# Editing a nanobody against a Tox-PL domain

The target is a Tox-PL domain-containing protein from Cyanophyceae.

Target sequence: MKWHQYFPENCPPEAAQPISGTIYRLVDNNPPTSDDFRSWREQNIDQPCPKNITECQTCGLSVFTSAAGVCNARNKVPALRKKQVALGYGNSDLGVMLNTPSRKTGNHHHTWWFPANQEPWKNFEIVNITSPD

Starting nanobody, numbered sequentially along the chain: DVQLVESGGGVVQPGGSLRLSCVASGYTVFDYSNGWYRQAPGKEREKVAHINSNGKAYYADSAKGRFTISRDESKNTVYLQMNSLRPEDTAAYYCRAGDEFPFEEYWGQGTLVTVSS

Predicted structure:
Amino acid sequence: MKWHQYFPENCPPEAAQPISGTIYRLVDNNPPTSDDFRSWREQNIDQPCPKNITECQTCGLSVFTSAAGVCNARNKVPALRKKQVALGYGNSDLGVMLNTPSRKTGNHHHTWWFPANQEPWKNFEIVNITSPD
Amino acid sequence: DVQLVESGGGVVQPGGSLRLSCVASGYTVFDYSNGWYRQAPGKEREKVAHINSNGKAYYADSAKGRFTISRDESKNTVYLQMNSLRPEDTAAYYCRAGDEFPFEEYWGQGTLVTVSS
Repeated sequence: MKWHQYFPENCPPEAAQPISGTIYRLVDNNPPTSDDFRSWREQNIDQPCPKNITECQTCGLSVFTSAAGVCNARNKVPALRKKQVALGYGNSDLGVMLNTPSRKTGNHHHTWWFPANQEPWKNFEIVNITSPD
Repeated sequence: DVQLVESGGGVVQPGGSLRLSCVASGYTVFDYSNGWYRQAPGKEREKVAHINSNGKAYYADSAKGRFTISRDESKNTVYLQMNSLRPEDTAAYYCRAGDEFPFEEYWGQGTLVTVSS
């Protein structure tokens, strides 16, 4: 797999597993676009790494493995409240993810790193928050 | 629609005490870093104290030993207990809530504290 050039050494982490199963992500666009799948680092290329988070995690994307998890996180975080839920399905070509829970995002939060040559937004669709398919 | 509303300011004599309150709505105070800042006329805003989501508190040197930051989950409120007040503590006091990932920052409108001799 080819990662973006700005990935630090040992990123993605060795413990990360191939992304698989049902994946939920909060997005701005319907249908989802490449802009919805930019990491914090990609959006903030010249900025210092935020405190209490690793450079590697800034290179990944927040996703959730359950509808309840993504809805709870959107409810608790004001910056996320107006976003839409996108549903996709992971496979080994779309990279790796690691469970990265926090008090705000809960136990179903994962950090997802996808290869530079992939366009994962094409595999996601907007769903109603009460009808996870 | 996050709101932070400060109260508890007023006029007090040197050596007196005040308790500032910051009532939050639209988020849960235990999920954020919460702090108190102050700005005296003609001066830059400065941090007084903050408390991280895990409950650990930090104080500016000017506040250590005199001020205490705390939270009440049931009232969704952050407090600043100010003891042994001095004329140099005279300022507008502002409540702040924040996080770094994603970046979030919310400010109250302020409450005025005057310590007059």

All structures and binding outcomes here are computed predictions, not measurements.

## Mutant 1: S53M+N54F

The S53M+N54F mutant is predicted to lose much of its affinity relative to the starting design. In the binder's CDR2, Ser53 hydrogen-bonds to target Arg103, while Asn54 has no steady partner. The edits replace these small polar side chains with larger hydrophobic ones. The mutant cannot be placed reliably on the target, so its contacts offer no explanation, and the starting design remains the running best.

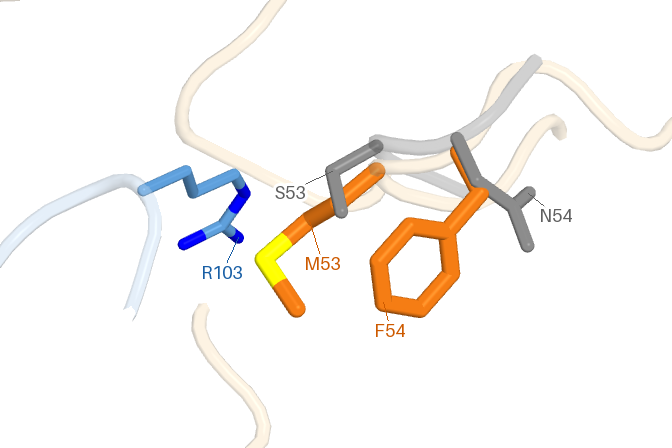
S53M+N54F overlaid on the earlier pose near target Arg103, with old side chains gray, new ones orange and target residues blue. Dashes in these pictures mark polar contacts in a single prediction; the description keeps to bonds found in a majority of the models.

## Mutant 2: D31Q+D99Q

Against the running best, D31Q+D99Q loses heavily on predicted affinity. Binder Asp31 in CDR1 forms a salt bridge with target Lys76 and rests against Lys104, which in turn pairs with Asp99 in the binder's CDR3. Glutamine can hydrogen-bond but carries no charge. No dependable pose emerges, plausibly because this basic patch needs an acidic partner.

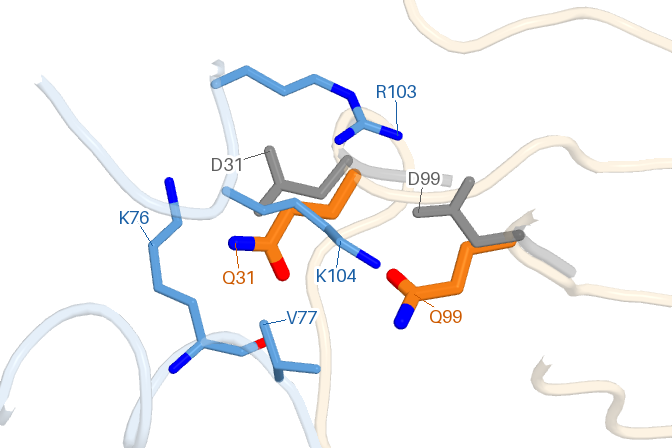
D31Q+D99Q overlaid on the earlier pose, with target Lys76, Arg103 and Lys104.

## Mutant 3: D99S+Y106N

With D99S+Y106N, modeled binding comes out far weaker than for the running best. Serine removes the charge that binder Asp99 offers target Lys104. Asparagine removes the ring that Tyr106, also in CDR3, lays against target Pro78. The mutant's position is uncertain, and either loss could be responsible.

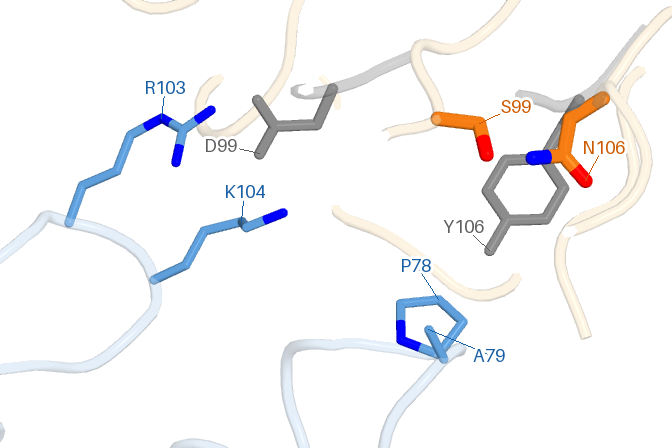
D99S+Y106N overlaid on the earlier pose, with target Pro78, Ala79 and Lys104.

## Mutant 4: Y32L+F101Y

Note on Y32L+F101Y: it sharply weakens predicted affinity. Binder Tyr32 in CDR1 lies against target Lys104, and Phe101 in CDR3 sits against target Trp40 and Ile53. Leucine gives up a flat aromatic face, while tyrosine brings a hydroxyl to a hydrophobic contact. Both are possible costs, but the model settles on no clear arrangement.

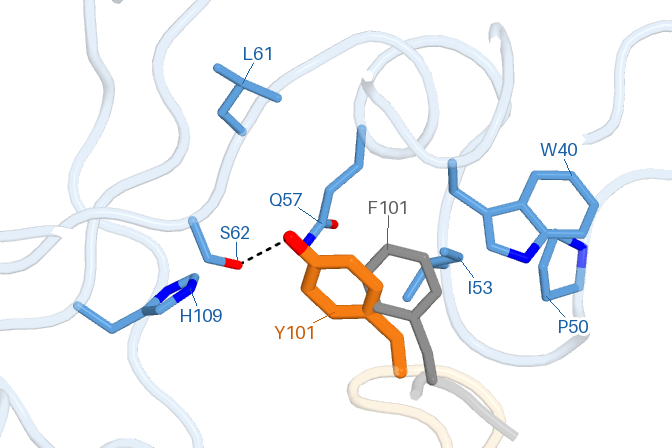
F101Y with target residues including Trp40, Pro50, Ile53 and Gln57.

## Mutant 5: D31S+Y32F+F101G

When D31S+Y32F+F101G is modeled, the complex is strongly destabilized. Binder Asp31 loses the charge that pairs with target Lys76, Tyr32 loses only its hydroxyl, and Phe101 loses the whole side chain that meets target Trp40 and Ile53. No reliable pose remains. The lost charge and lost ring seem the likelier causes, though neither is tested alone.

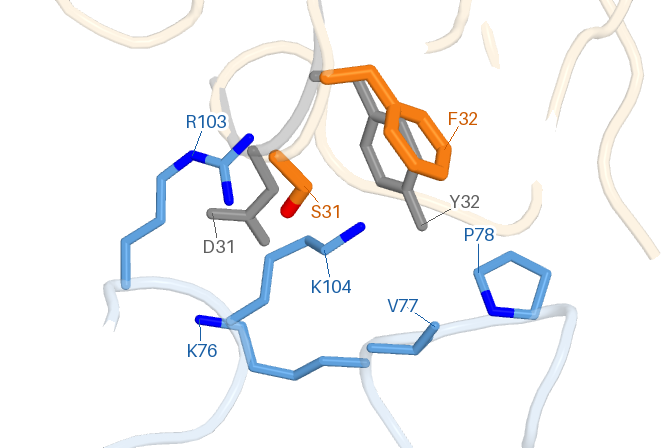
D31S+Y32F overlaid on the earlier pose, with target Lys76, Pro78 and Lys104.

## Mutant 6: G26Y+E100G

The G26Y+E100G mutant is expected to bind far more weakly than the running best. Binder Gly26 in CDR1 hydrogen-bonds through its backbone to target Arg81. Glu100 in CDR3 leans on target Lys51 and hydrogen-bonds to its backbone. The mutant docks ambiguously: tyrosine may crowd a spot suited to glycine, or the new glycine may loosen CDR3.

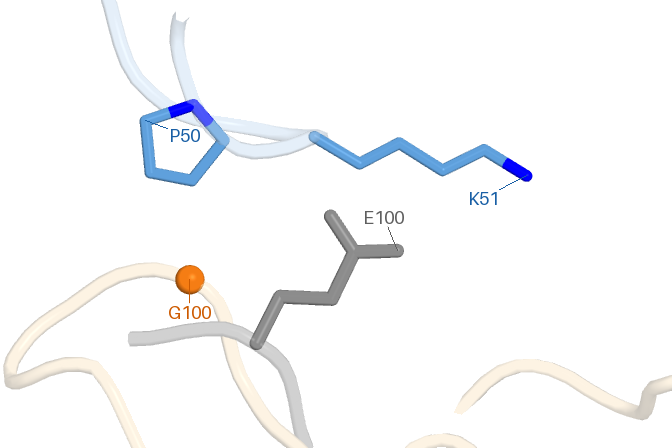
E100G beside target Pro50 and Lys51.

## Mutant 7: S53W+Y106F

Against the running best, S53W+Y106F loses by a wide margin on predicted affinity. Tryptophan replaces the binder serine that hydrogen-bonds to target Arg103, while phenylalanine keeps a ring at the position facing target Pro78. The bulky indole is the more drastic change, but without a trustworthy pose the cause stays open. The starting design is still the running best.

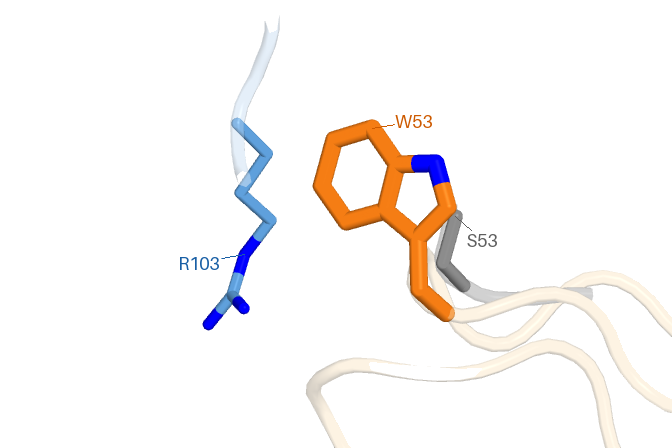
S53W beside target Arg103.

## Mutant 8: S53M+E104W

With S53M+E104W, modeled binding comes out stronger than for the running best, and both edits carry forward. In the binder's CDR3, Glu104 touches target Ala79 and forms a salt bridge with target Lys104. Tryptophan gives up that bridge and covers both Pro78 and Ala79, a nonpolar helical surface that plausibly suits a broad ring. Binder Met53 drops serine's hydrogen bond to target Arg103 and only grazes Lys104.

Other contacts shift too. Binder Asp31 switches its salt bridge from target Lys76 to Arg103, and binder Tyr32 gains contact with target Pro78 and a hydrogen bond to the Lys76 backbone. Binder Glu100 loses its hydrogen bond to target Lys51, and binder Tyr106 leaves Pro78. The tryptophan is a tempting explanation, but its effect is not isolated.

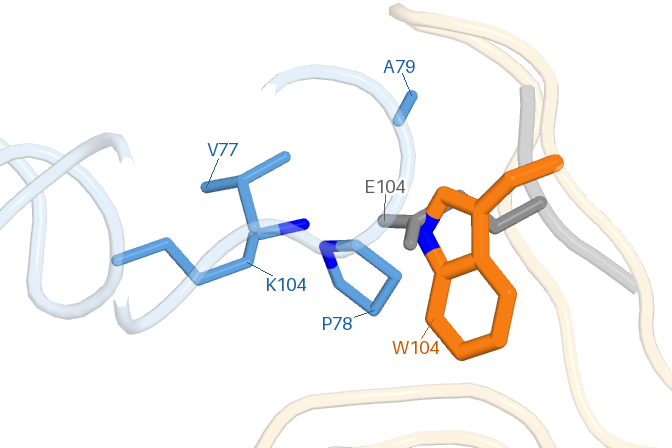
E104W with target Val77, Pro78, Ala79 and Lys104.

## Mutant 9: Y27W+F30L+P102R

Note on Y27W+F30L+P102R: it greatly weakens predicted affinity. In the binder's CDR1, Tyr27 and Phe30 only brush target Pro78 and Arg103, respectively. Pro102 in CDR3 nestles against target Val77, Ala79 and Leu80. The mutant finds no convincing placement. Arginine is the main suspect, since it puts a charge on a hydrophobic patch and removes proline's constraint on the loop.

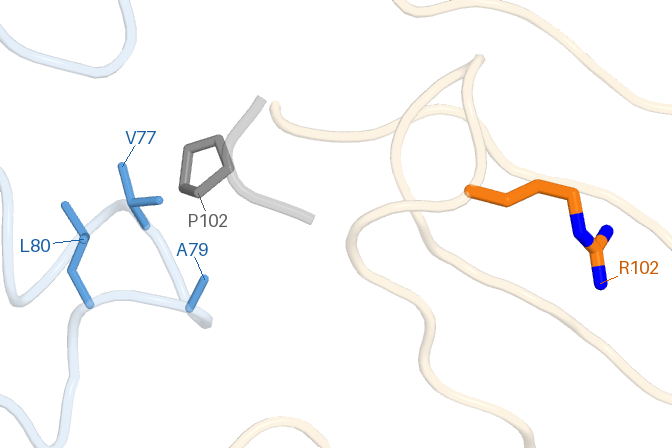
P102R overlaid on the earlier pose, with target Val77, Ala79 and Leu80.

## Mutant 10: F30I+Y32F+N54F

When F30I+Y32F+N54F is modeled, the complex is greatly stabilized, and this mutant becomes the running best. Where binder Phe30 skims target Arg103, Ile30 hydrogen-bonds to it through the binder's backbone. Binder Phe32 gives up tyrosine's hydrogen bond to the target Lys76 backbone, keeps Pro78 and Lys104, and adds Val77. Binder Phe54 rests on target Asn52, where asparagine has no lasting contact.

The unedited binder Met53 now lies against target Arg103 and adds its own backbone hydrogen bond. Together, the edits may let CDR1 and CDR2 close around that arginine. Y32F, N54F and S53M all appear in earlier losing mutants, so a poor combination does not rule out each of its edits.

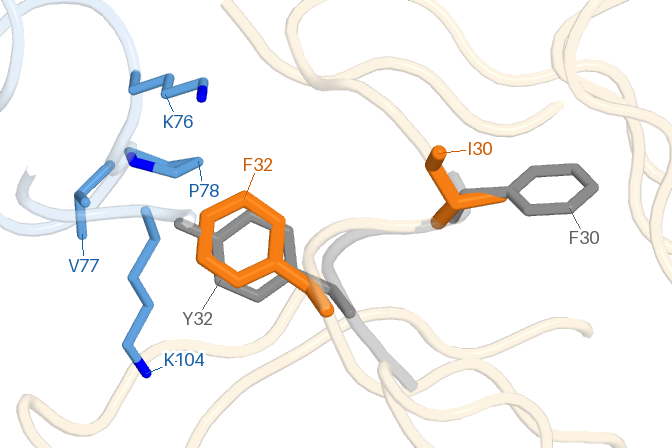
Y32F+F30I with target Lys76, Val77, Pro78 and Lys104.

## Mutant 11: G26V+D99Y

The G26V+D99Y mutant is predicted to lose a great deal of affinity. Valine adds a branched side chain where the binder's Gly26 backbone meets target Arg81, and tyrosine removes the Asp99 charge facing target Lys104. The pose becomes unreliable. As with glutamine and serine, a neutral residue at binder position 99 accompanies a large loss, suggesting that the salt bridge matters.

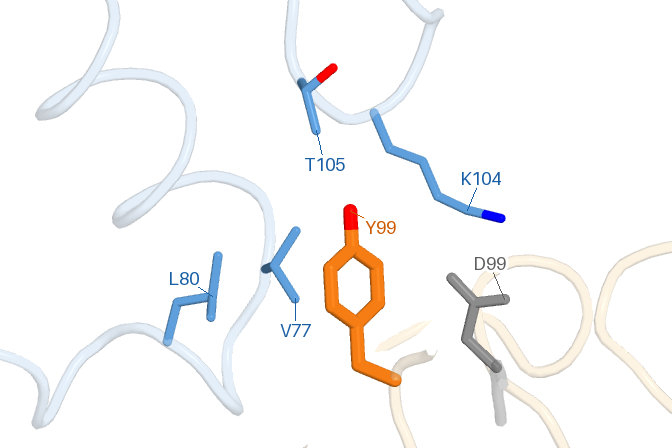
D99Y with target Val77, Leu80, Lys104 and Thr105.

## Mutant 12: D31Y+F101M+W104Y

Against the running best, D31Y+F101M+W104Y falls far behind on predicted affinity. Binder Asp31 gives up the charge that pairs with target Arg103. Flexible methionine replaces the Phe101 ring against target Trp40, Ile53 and Thr58, and a smaller ring replaces binder Trp104 over target Pro78 and Ala79. No clear binding mode survives, and any of these edits could contribute.

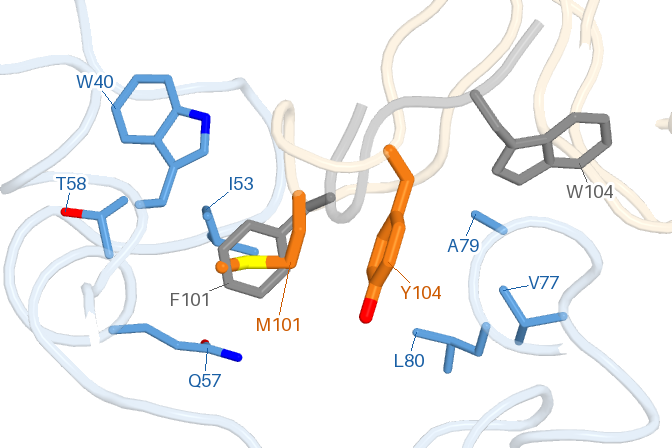
F101M+W104Y with target residues including Trp40, Ile53, Thr58 and Ala79.

## Mutant 13: F32S+E100I+P102V

With F32S+E100I+P102V, computed binding comes out much weaker than for the running best. Serine removes the binder ring spanning target Val77, Pro78 and Lys104. Binder Glu100 only brushes target Trp40, Pro50 and Lys51, so isoleucine has little direct contact to disturb. Valine keeps binder position 102 hydrophobic but lacks proline's ring. The placement is uncertain, perhaps reflecting lost packing or a reshaped CDR3.

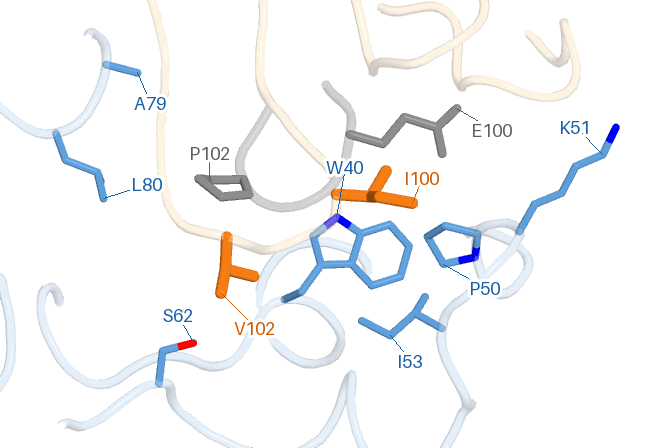
P102V+E100I with target residues including Trp40, Lys51, Ala79 and Leu80.

## Mutant 14: I30E+M53Y

Note on I30E+M53Y: it weakens predicted affinity, though less severely than the other losing mutants. Binder Glu30 keeps the backbone hydrogen bond to target Arg103 but forms no salt bridge. Binder Tyr53 retains methionine's packing and backbone hydrogen bond with Arg103, and adds a hydrogen bond to that residue's backbone. These contacts do not explain the decline; burying polar groups may cost more than it returns. The running best is unchanged.

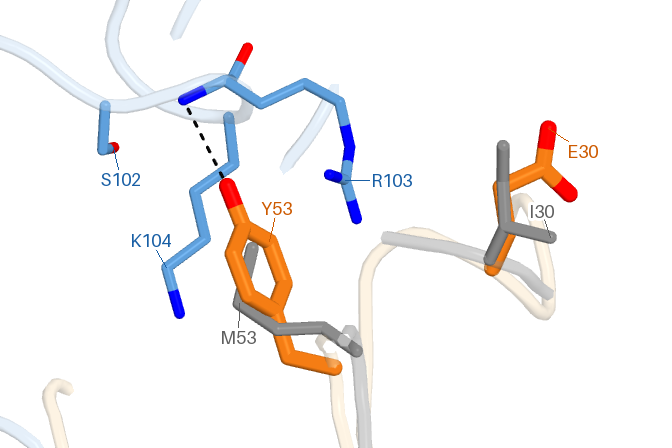
M53Y+I30E with target Ser102, Arg103 and Lys104.

## Mutant 15: M53Q+W104M

When M53Q+W104M is modeled, the complex is severely destabilized. Glutamine makes the binder side chain lying along target Arg103 polar, and methionine removes the broad indole covering target Pro78 and Ala79. The mutant has no well-defined pose. Poorer nonpolar packing at either site could account for the result.

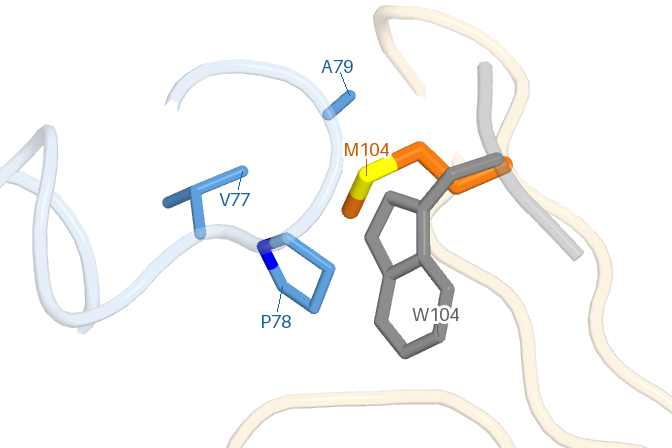
W104M overlaid on the earlier pose, with target Val77, Pro78 and Ala79.

## What this target wants from a binder

The best design overall is mutant 10, which carries F30I+Y32F+S53M+N54F+E104W. Its predicted binding is far stronger than that of the starting design, although its modeled interface is only moderately confident.

Final sequence: DVQLVESGGGVVQPGGSLRLSCVASGYTVIDFSNGWYRQAPGKEREKVAHINMFGKAYYADSAKGRFTISRDESKNTVYLQMNSLRPEDTAAYYCRAGDEFPFWEYWGQGTLVTVSS

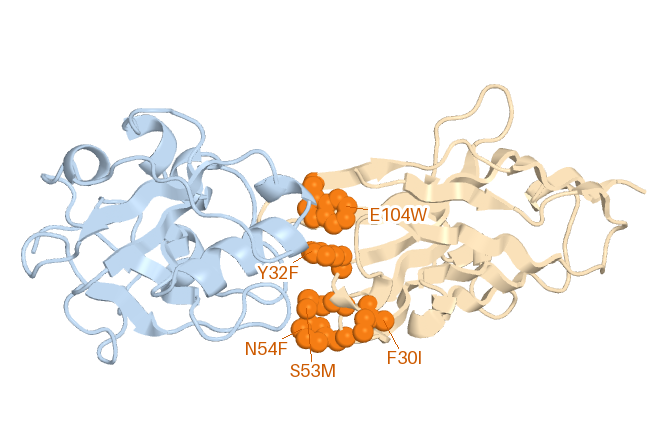
The final complex, with the target pale blue, the binder pale orange and side chains that differ from the start as orange spheres.

The predictions favor nonpolar coverage of the target's Val77 to Leu80 stretch, supplied by binder Phe32, Pro102 and Trp104, with framework Val2 also touching Pro78. They favor an aromatic Phe101 against target Trp40, Ile53 and Thr58. On the target's basic loop, they favor acidic partners: binder Asp31 for Arg103 and Asp99 for Lys104. Hydrophobic binder residues Ile30 and Met53 flank Arg103 and hydrogen-bond to it through their backbones, while Phe54 reaches target Asn52. Binder Gly26, without a side chain, offers its backbone to target Arg81.

The predictions argue against neutralizing binder Asp31 or Asp99, enlarging Gly26, replacing Phe101 or Pro102, or shrinking the aromatics at positions 32 and 104. Extra polar groups near target Arg103 bring no predicted benefit in the combinations tried. Because every mutant combines edits, these preferences are inferences, best supported where different substitutions at one position point the same way.